Target, an AraC family transcriptional regulator from Pseudomonadota: MIAQKIVPSTVYLASKKRLTLAEVPVYADVIIPHLMQACAPLGLVITGPLEFLYDGSDGVPETLFDLTIALPIQAMKAVSSQFEYLTTPPFQCVYVEYSGSVYGIGAAWHDFFATVLKADLILTGQCREVYQHWVGHGSADNITELQIGIADSV

Starting binder: QEFPPFSKADPFFARLFLRFMRLLRQLNKKFPDSGERKEYIKKQREAFERFEEWYDEYRREEEEER

Predicted structure:
Amino acid sequence: MIAQKIVPSTVYLASKKRLTLAEVPVYADVIIPHLMQACAPLGLVITGPLEFLYDGSDGVPETLFDLTIALPIQAMKAVSSQFEYLTTPPFQCVYVEYSGSVYGIGAAWHDFFATVLKADLILTGQCREVYQHWVGHGSADNITELQIGIADSV
Amino acid sequence: QEFPPFSKADPFFARLFLRFMRLLRQLNKKFPDSGERKEYIKKQREAFERFEEWYDEYRREEEEER
């Protein structure tokens, strides 16, 4: 049995960018610290770990994809910043916990998809990585929740 | 800096993963939830088989570069 859940509607402080994979490390290295630091001055209460949201872009050219780096917050405020507020609908997904370094996360995703595709589920093409516990790039103690969107409500 | 999803350790796999996600999204737009379920599931498995082909090519190229 594959674990399923509905992630409730969530409010985030977020940064969206359409970029190439080669640009992601530089973008993330700049944006994540600024996103984390922006909340206190804006009066925002962080409610959970950082997330990366992937919506499977159909944009052109094919070398580009849409990435949302998002930090869940309790509520938006009427204060502008370089970041945007994002409210997501409830997200029905299958999920698995990956314990290990980021160097193994690709294999974890591969194994997860291989398992899910045996289960006759309708996949939406939306995925998320939730960084539940972050020690460092090479740390075996990192805990990341991998989520794949589904349309098969029960 | 300690927050990445796409480490430099496996950038080729990340590219292949994103291609697969794109194929799933395109399929989802073409076959919404109320369509023919059996045909939808078949197309999802075909997309994953295509991902496996790209991954096999990536691993061969990596071996040749060594």

The site centered on a hydrophobic patch formed by the target's Y54, W109, F113 and C127, bordered by loops around G56 and from D120 to G125. The binder covered it with an N-terminal loop and two helices. All structures here were computed, and every outcome came from comparing predicted interfaces rather than from measurement.

The first design combined F to Q at position 13, R to T at 22 and Q to E at 44, and predicted binding was weaker. The binder's F13 had rested on the target's G106, W109 and H110, while R22 and Q44 had hydrogen-bonded to target backbone at E62 and L64, and at L121 and L123, respectively. The edited binder could not be placed reliably, so its contacts were unknown and no single edit could be blamed.

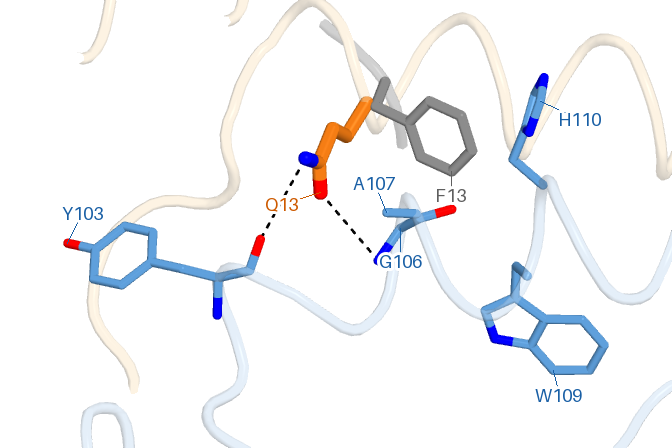
F to Q at position 13 near the target's G106, W109 and H110, with the old side chain gray, the new one orange and target residues blue. Dashes in these pictures mark polar contacts in a single prediction; some don't hold up in repeat predictions, and the text doesn't count them.

R to G at position 25, in the first helix, brought a predicted gain and was carried forward. The arginine had hydrogen-bonded to the backbone of the target's D55 and leaned on G56. Glycine only grazed G56, S57, T124 and G125, but the binder's L18 now reached the target's Y54. Removing a long side chain may have let the helix settle between the two loops.

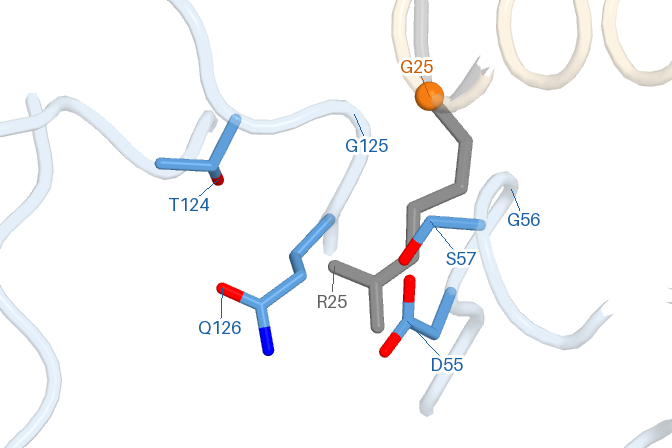
R to G at position 25, with the target's D55, G56, S57, T124 and G125.

With L to F at position 16, predicted binding was weaker than for the best design so far. Neither side chain at this first-helix position kept contact with the target, so the interface offered no clear explanation.

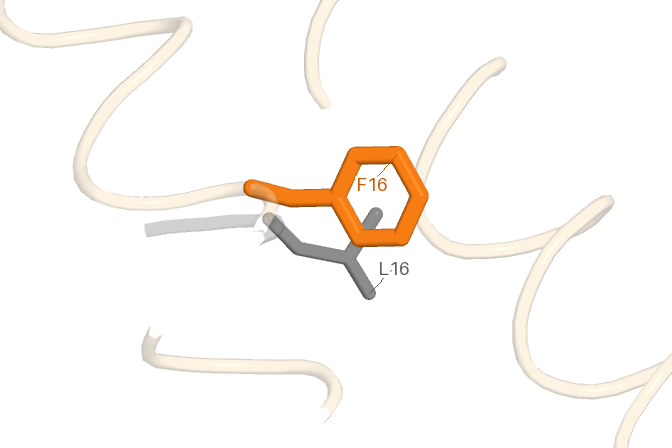
L to F at position 16, with no target residue near enough to draw.

I to R at position 41, in the second helix, gave a predicted loss. Arginine kept the isoleucine's contacts with the target's D120 and I122 and added a salt bridge to D120. An exposed charge pair may have been worth less than a compact hydrophobic side chain beside I122.

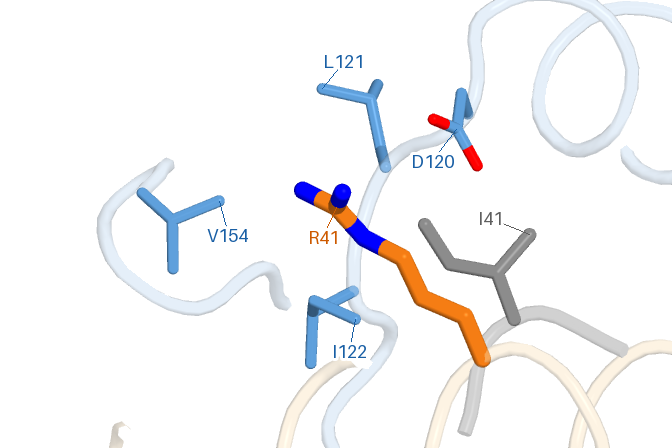
I to R at position 41, beside the target's D120 and I122.

Next came F to W at position 17, which weakened predicted binding. The phenylalanine sat in the central patch against the target's W109, F113 and C127. Tryptophan touched these and Y54 too, but its larger ring may have crowded the space.

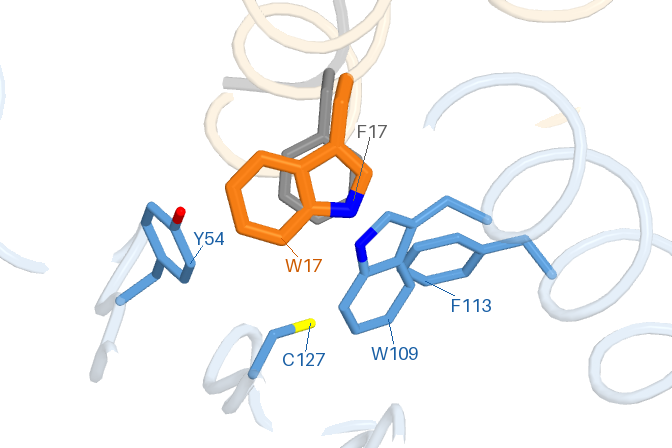
F to W at position 17, among the target's Y54, W109, F113 and C127.

M to I at position 21 strengthened predicted binding and joined the best design so far. Methionine had stretched to the target's F113 and G125 through C127, whereas isoleucine lay against G56 and G125. The binder's F6 also picked up the target's Y54. A shorter, branched side chain perhaps fitted better against these glycines, which leave the backbone exposed.

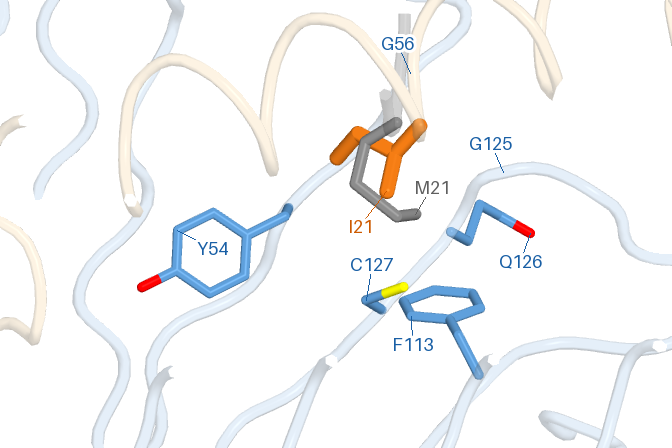
M to I at position 21, with the target's G56, F113, G125 and C127.

D to E at position 10, A to L at 14 and P to R at 32 together produced a predicted gain, and all were kept. The binder's E10 newly brushed the target around Y103 and G106, and L14 touched the target's L21 as alanine had. In the loop between the binder's helices, R32 skimmed the target's V154, while S34 and G35 gained backbone hydrogen bonds to it. Removing proline may have freed that loop, though no edit was tested alone.

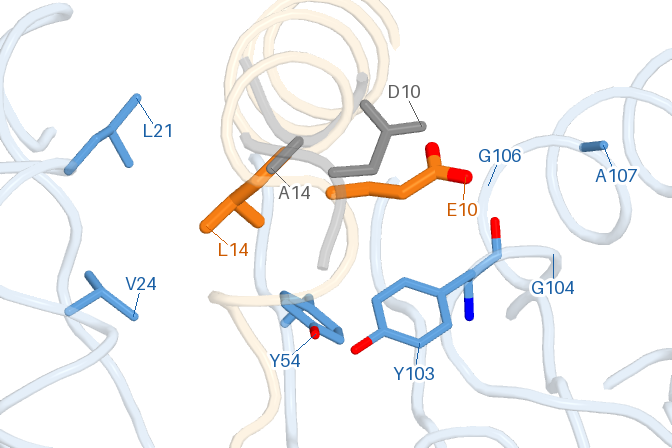
A to L at position 14 and D to E at 10, with the target's L21, Y103 and G106.

A design with F to A at position 31, I to R at 41 and Y to F at 55 showed a large predicted loss. The binder's A31 lost the phenylalanine's light touch on the target's V154, and the neighboring loop's bonds to V154 disappeared. R41 paired with the target's D120 but left I122, and F55 stayed on H110 while reaching G106 and A107. Each edit's share was unresolved.

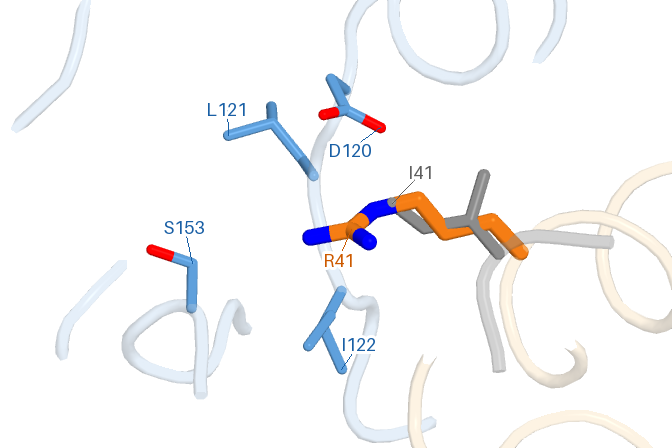
I to R at position 41, with the target's D120, L121 and I122.

Predicted binding was much weaker with L to F at position 16, K to E at 29 and I to R at 41. The binder's F16 stayed off the target, and E29 just reached the target's S57. R41 formed the D120 salt bridge and hydrogen bonds to the target's backbone at A119 and L121, but the loop bonds to V154 went. The edits at 16 and 41 had each already been unfavorable alone.

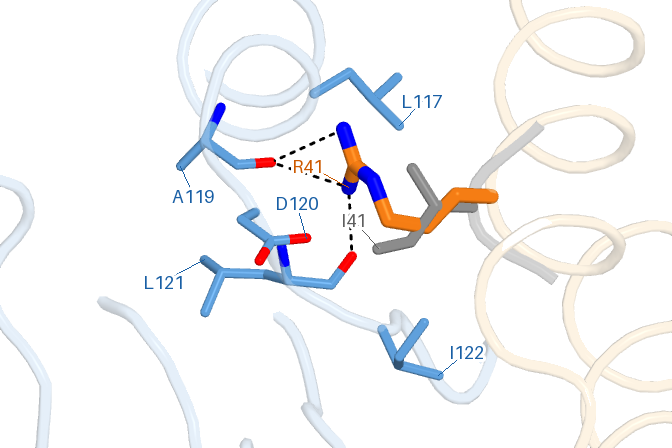
I to R at position 41, with the target's A119, D120, L121 and I122.

L to F at both positions 16 and 23, with K to E at 29, led to a predicted loss. Neither phenylalanine engaged the target. The binder's E29 met the target's S57, while I21 slipped off G56 and I41 off I122. A negative charge near the target's D58 may have been unwelcome, but the edit at 16 could also account for the result.

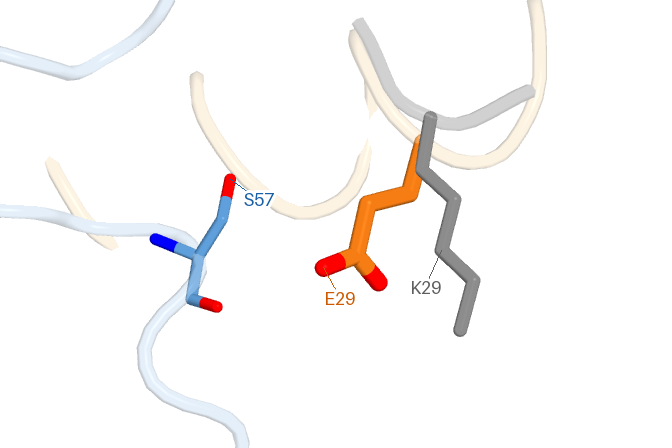
K to E at position 29, next to the target's S57.

A to K at position 9, in the N-terminal loop, made predicted binding weaker. Alanine had nestled against the target's V102 and Y103. Lysine instead reached F52, hydrogen-bonded to Y54 and Y131, and formed a salt bridge with E129. Stripping water from a charge among aromatic rings may have cost more than those bonds returned.

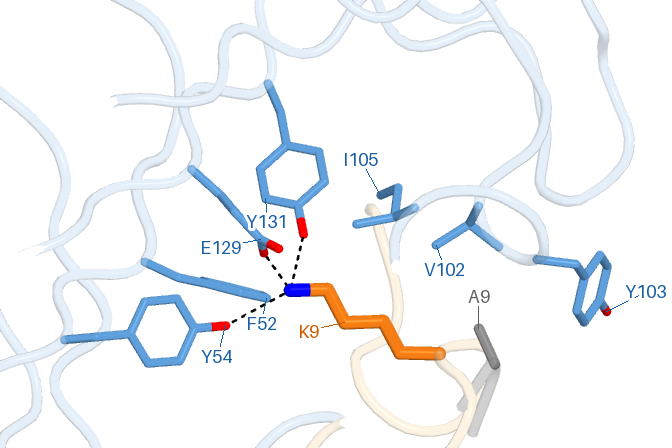
A to K at position 9, with the target's F52, Y54, Y103, E129 and Y131.

F to L at position 3, A to E at 9 and I to Q at 21 caused a large predicted loss. The binder's L3 gave up the target's I32 and M36 and hardly reached W134, while E9 kept Y103 but not V102. Q21 traded the target's Y54 and G56 for C127 and a hydrogen bond to the G125 backbone. Reduced hydrophobic packing was a plausible shared cause.

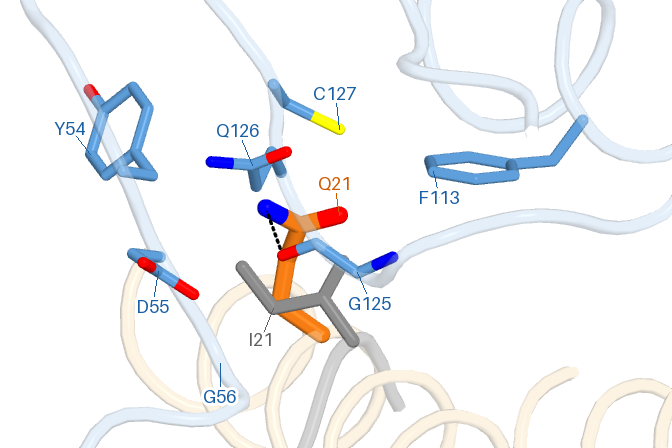
I to Q at position 21, with the target's Y54, G56, G125 and C127.

After F to Q at position 13, F to L at 17 and G to L at 25, predicted binding was far weaker. The binder's Q13 hydrogen-bonded to the backbone of the target's Y103 but left W109, and L17 lost Y54 and C127. L25 pressed on the target's G56, without the backbone hydrogen bond that glycine had by then formed to S57. Lost aromatic packing and added bulk could both have contributed.

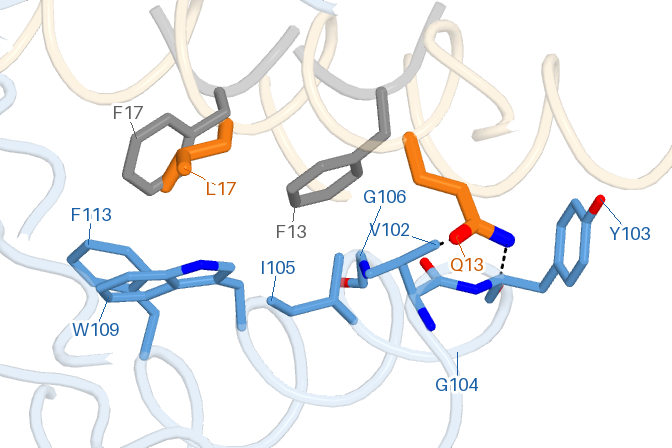
F to L at position 17 and F to Q at 13, near the target's Y103, W109 and F113.

N to G at position 28 was a predicted loss. Asparagine had rested against the target's T124, and glycine made no lasting contact. The binder's S34 and G35 also let go of the target's V154, perhaps because glycine loosened the end of the first helix.

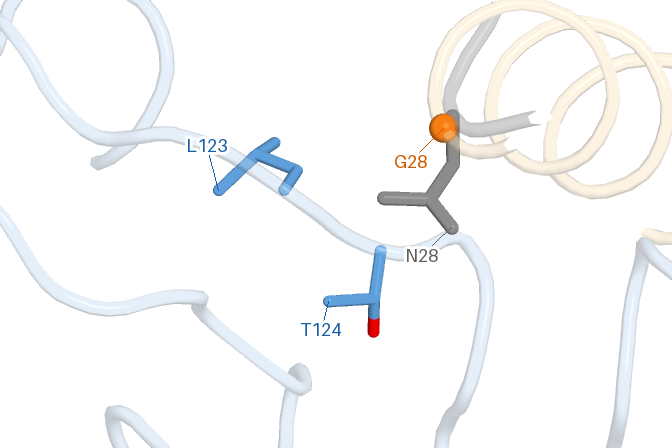
N to G at position 28, by the target's L123 and T124.

For Y to H at position 55, predicted binding was much weaker. Tyrosine, in the second helix, had lain against the target's H110. The smaller, more polar histidine did not, and the binder's E52 stopped packing there too. The loop bonds to V154 also vanished, suggesting a wider shift.

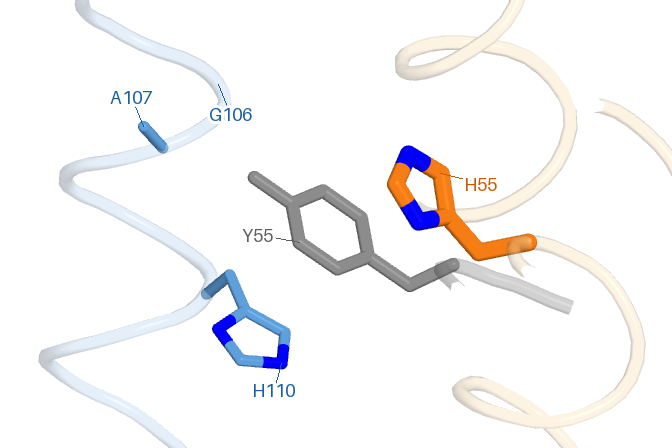
Y to H at position 55, near the target's H110.

F to V at position 6 left predicted binding essentially unchanged, and the best design so far stood. Valine held the target's F52 but not Y54, so a smaller hydrophobic residue seemed sufficient in this loop.

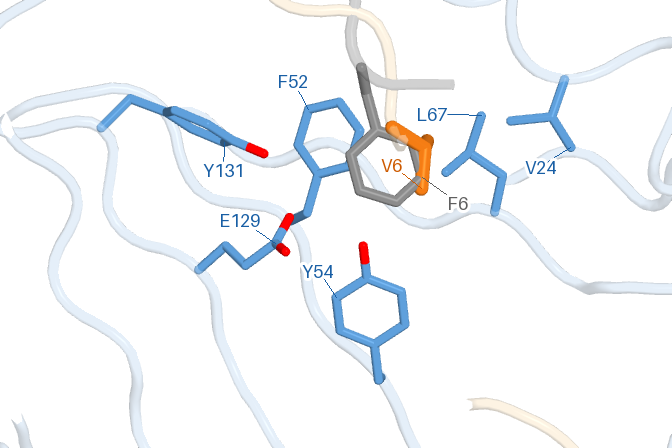
F to V at position 6, with the target's F52 and Y54.

F to Y at position 13 resulted in a large predicted loss. Tyrosine stayed on the target's G106 but lost W109. The added hydroxyl probably had no room or partner there and displaced the ring.

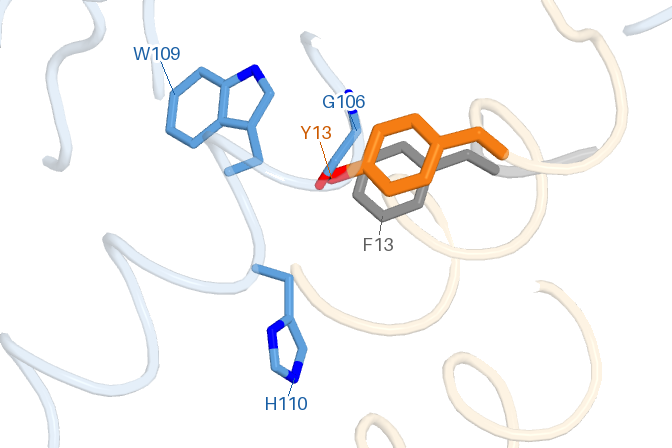
F to Y at position 13, with the target's G106, W109 and H110.

E to G at position 10, R to V at 37 and F to M at 48 weakened predicted binding. The binder's G10 lost the faint contact around the target's Y103, and M48 kept the phenylalanine's partners F113, A114 and L117. V37 still touched the target's I122 but could not replace arginine's hydrogen bonds to the D120 and D152 backbone. Losing those may have mattered, though this edit was not isolated.

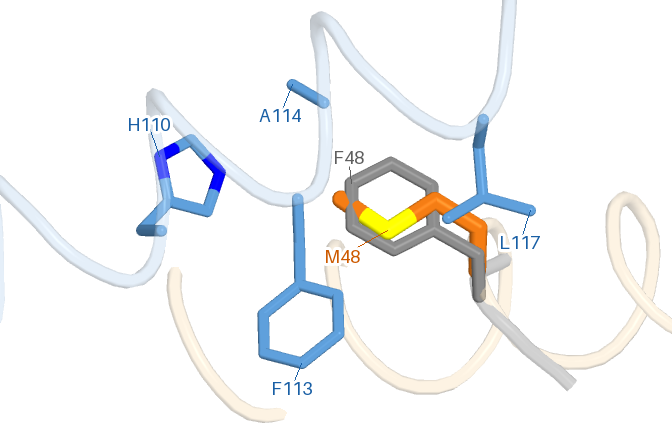
F to M at position 48, against the target's F113, A114 and L117.

The best design overall carried D to E at position 10, A to L at 14, M to I at 21, R to G at 25 and P to R at 32. Its predicted binding was far stronger than the starting binder's, with a confidently modelled interface.

Final binder: QEFPPFSKAEPFFLRLFLRFIRLLGQLNKKFRDSGERKEYIKKQREAFERFEEWYDEYRREEEEER

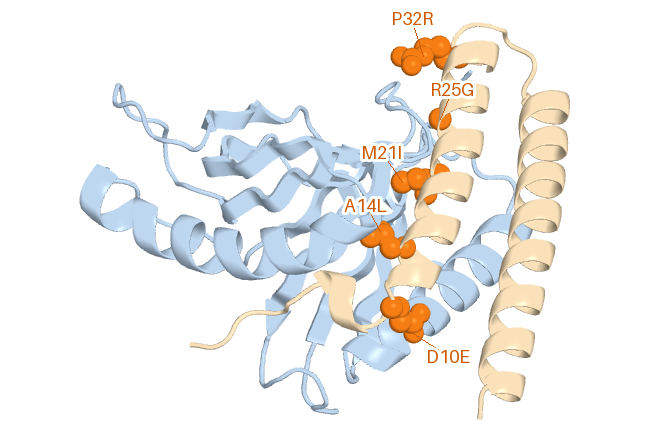
The final complex, with the target pale blue, the binder pale orange and side chains that differ from the start as orange spheres.

Overall, the predictions favored a close hydrophobic fit: phenylalanine at binder positions 13 and 17 against the target's W109, isoleucine at 21 and glycine at 25 beside the G56 loop, and tyrosine at 55 on H110. They preferred alanine at 9, asparagine at 28 and isoleucine at 41, while position 6 tolerated valine. The binder's R22, R37, Q44 and R45 bonded to exposed target backbone, its middle loop paired with V154, and F48 covered F113 and L117, although none of these was tested alone. The predictions argued against larger or more polar rings at 13 and 17, phenylalanine at 16, and long charged side chains at 9 or 41, even when they formed salt bridges.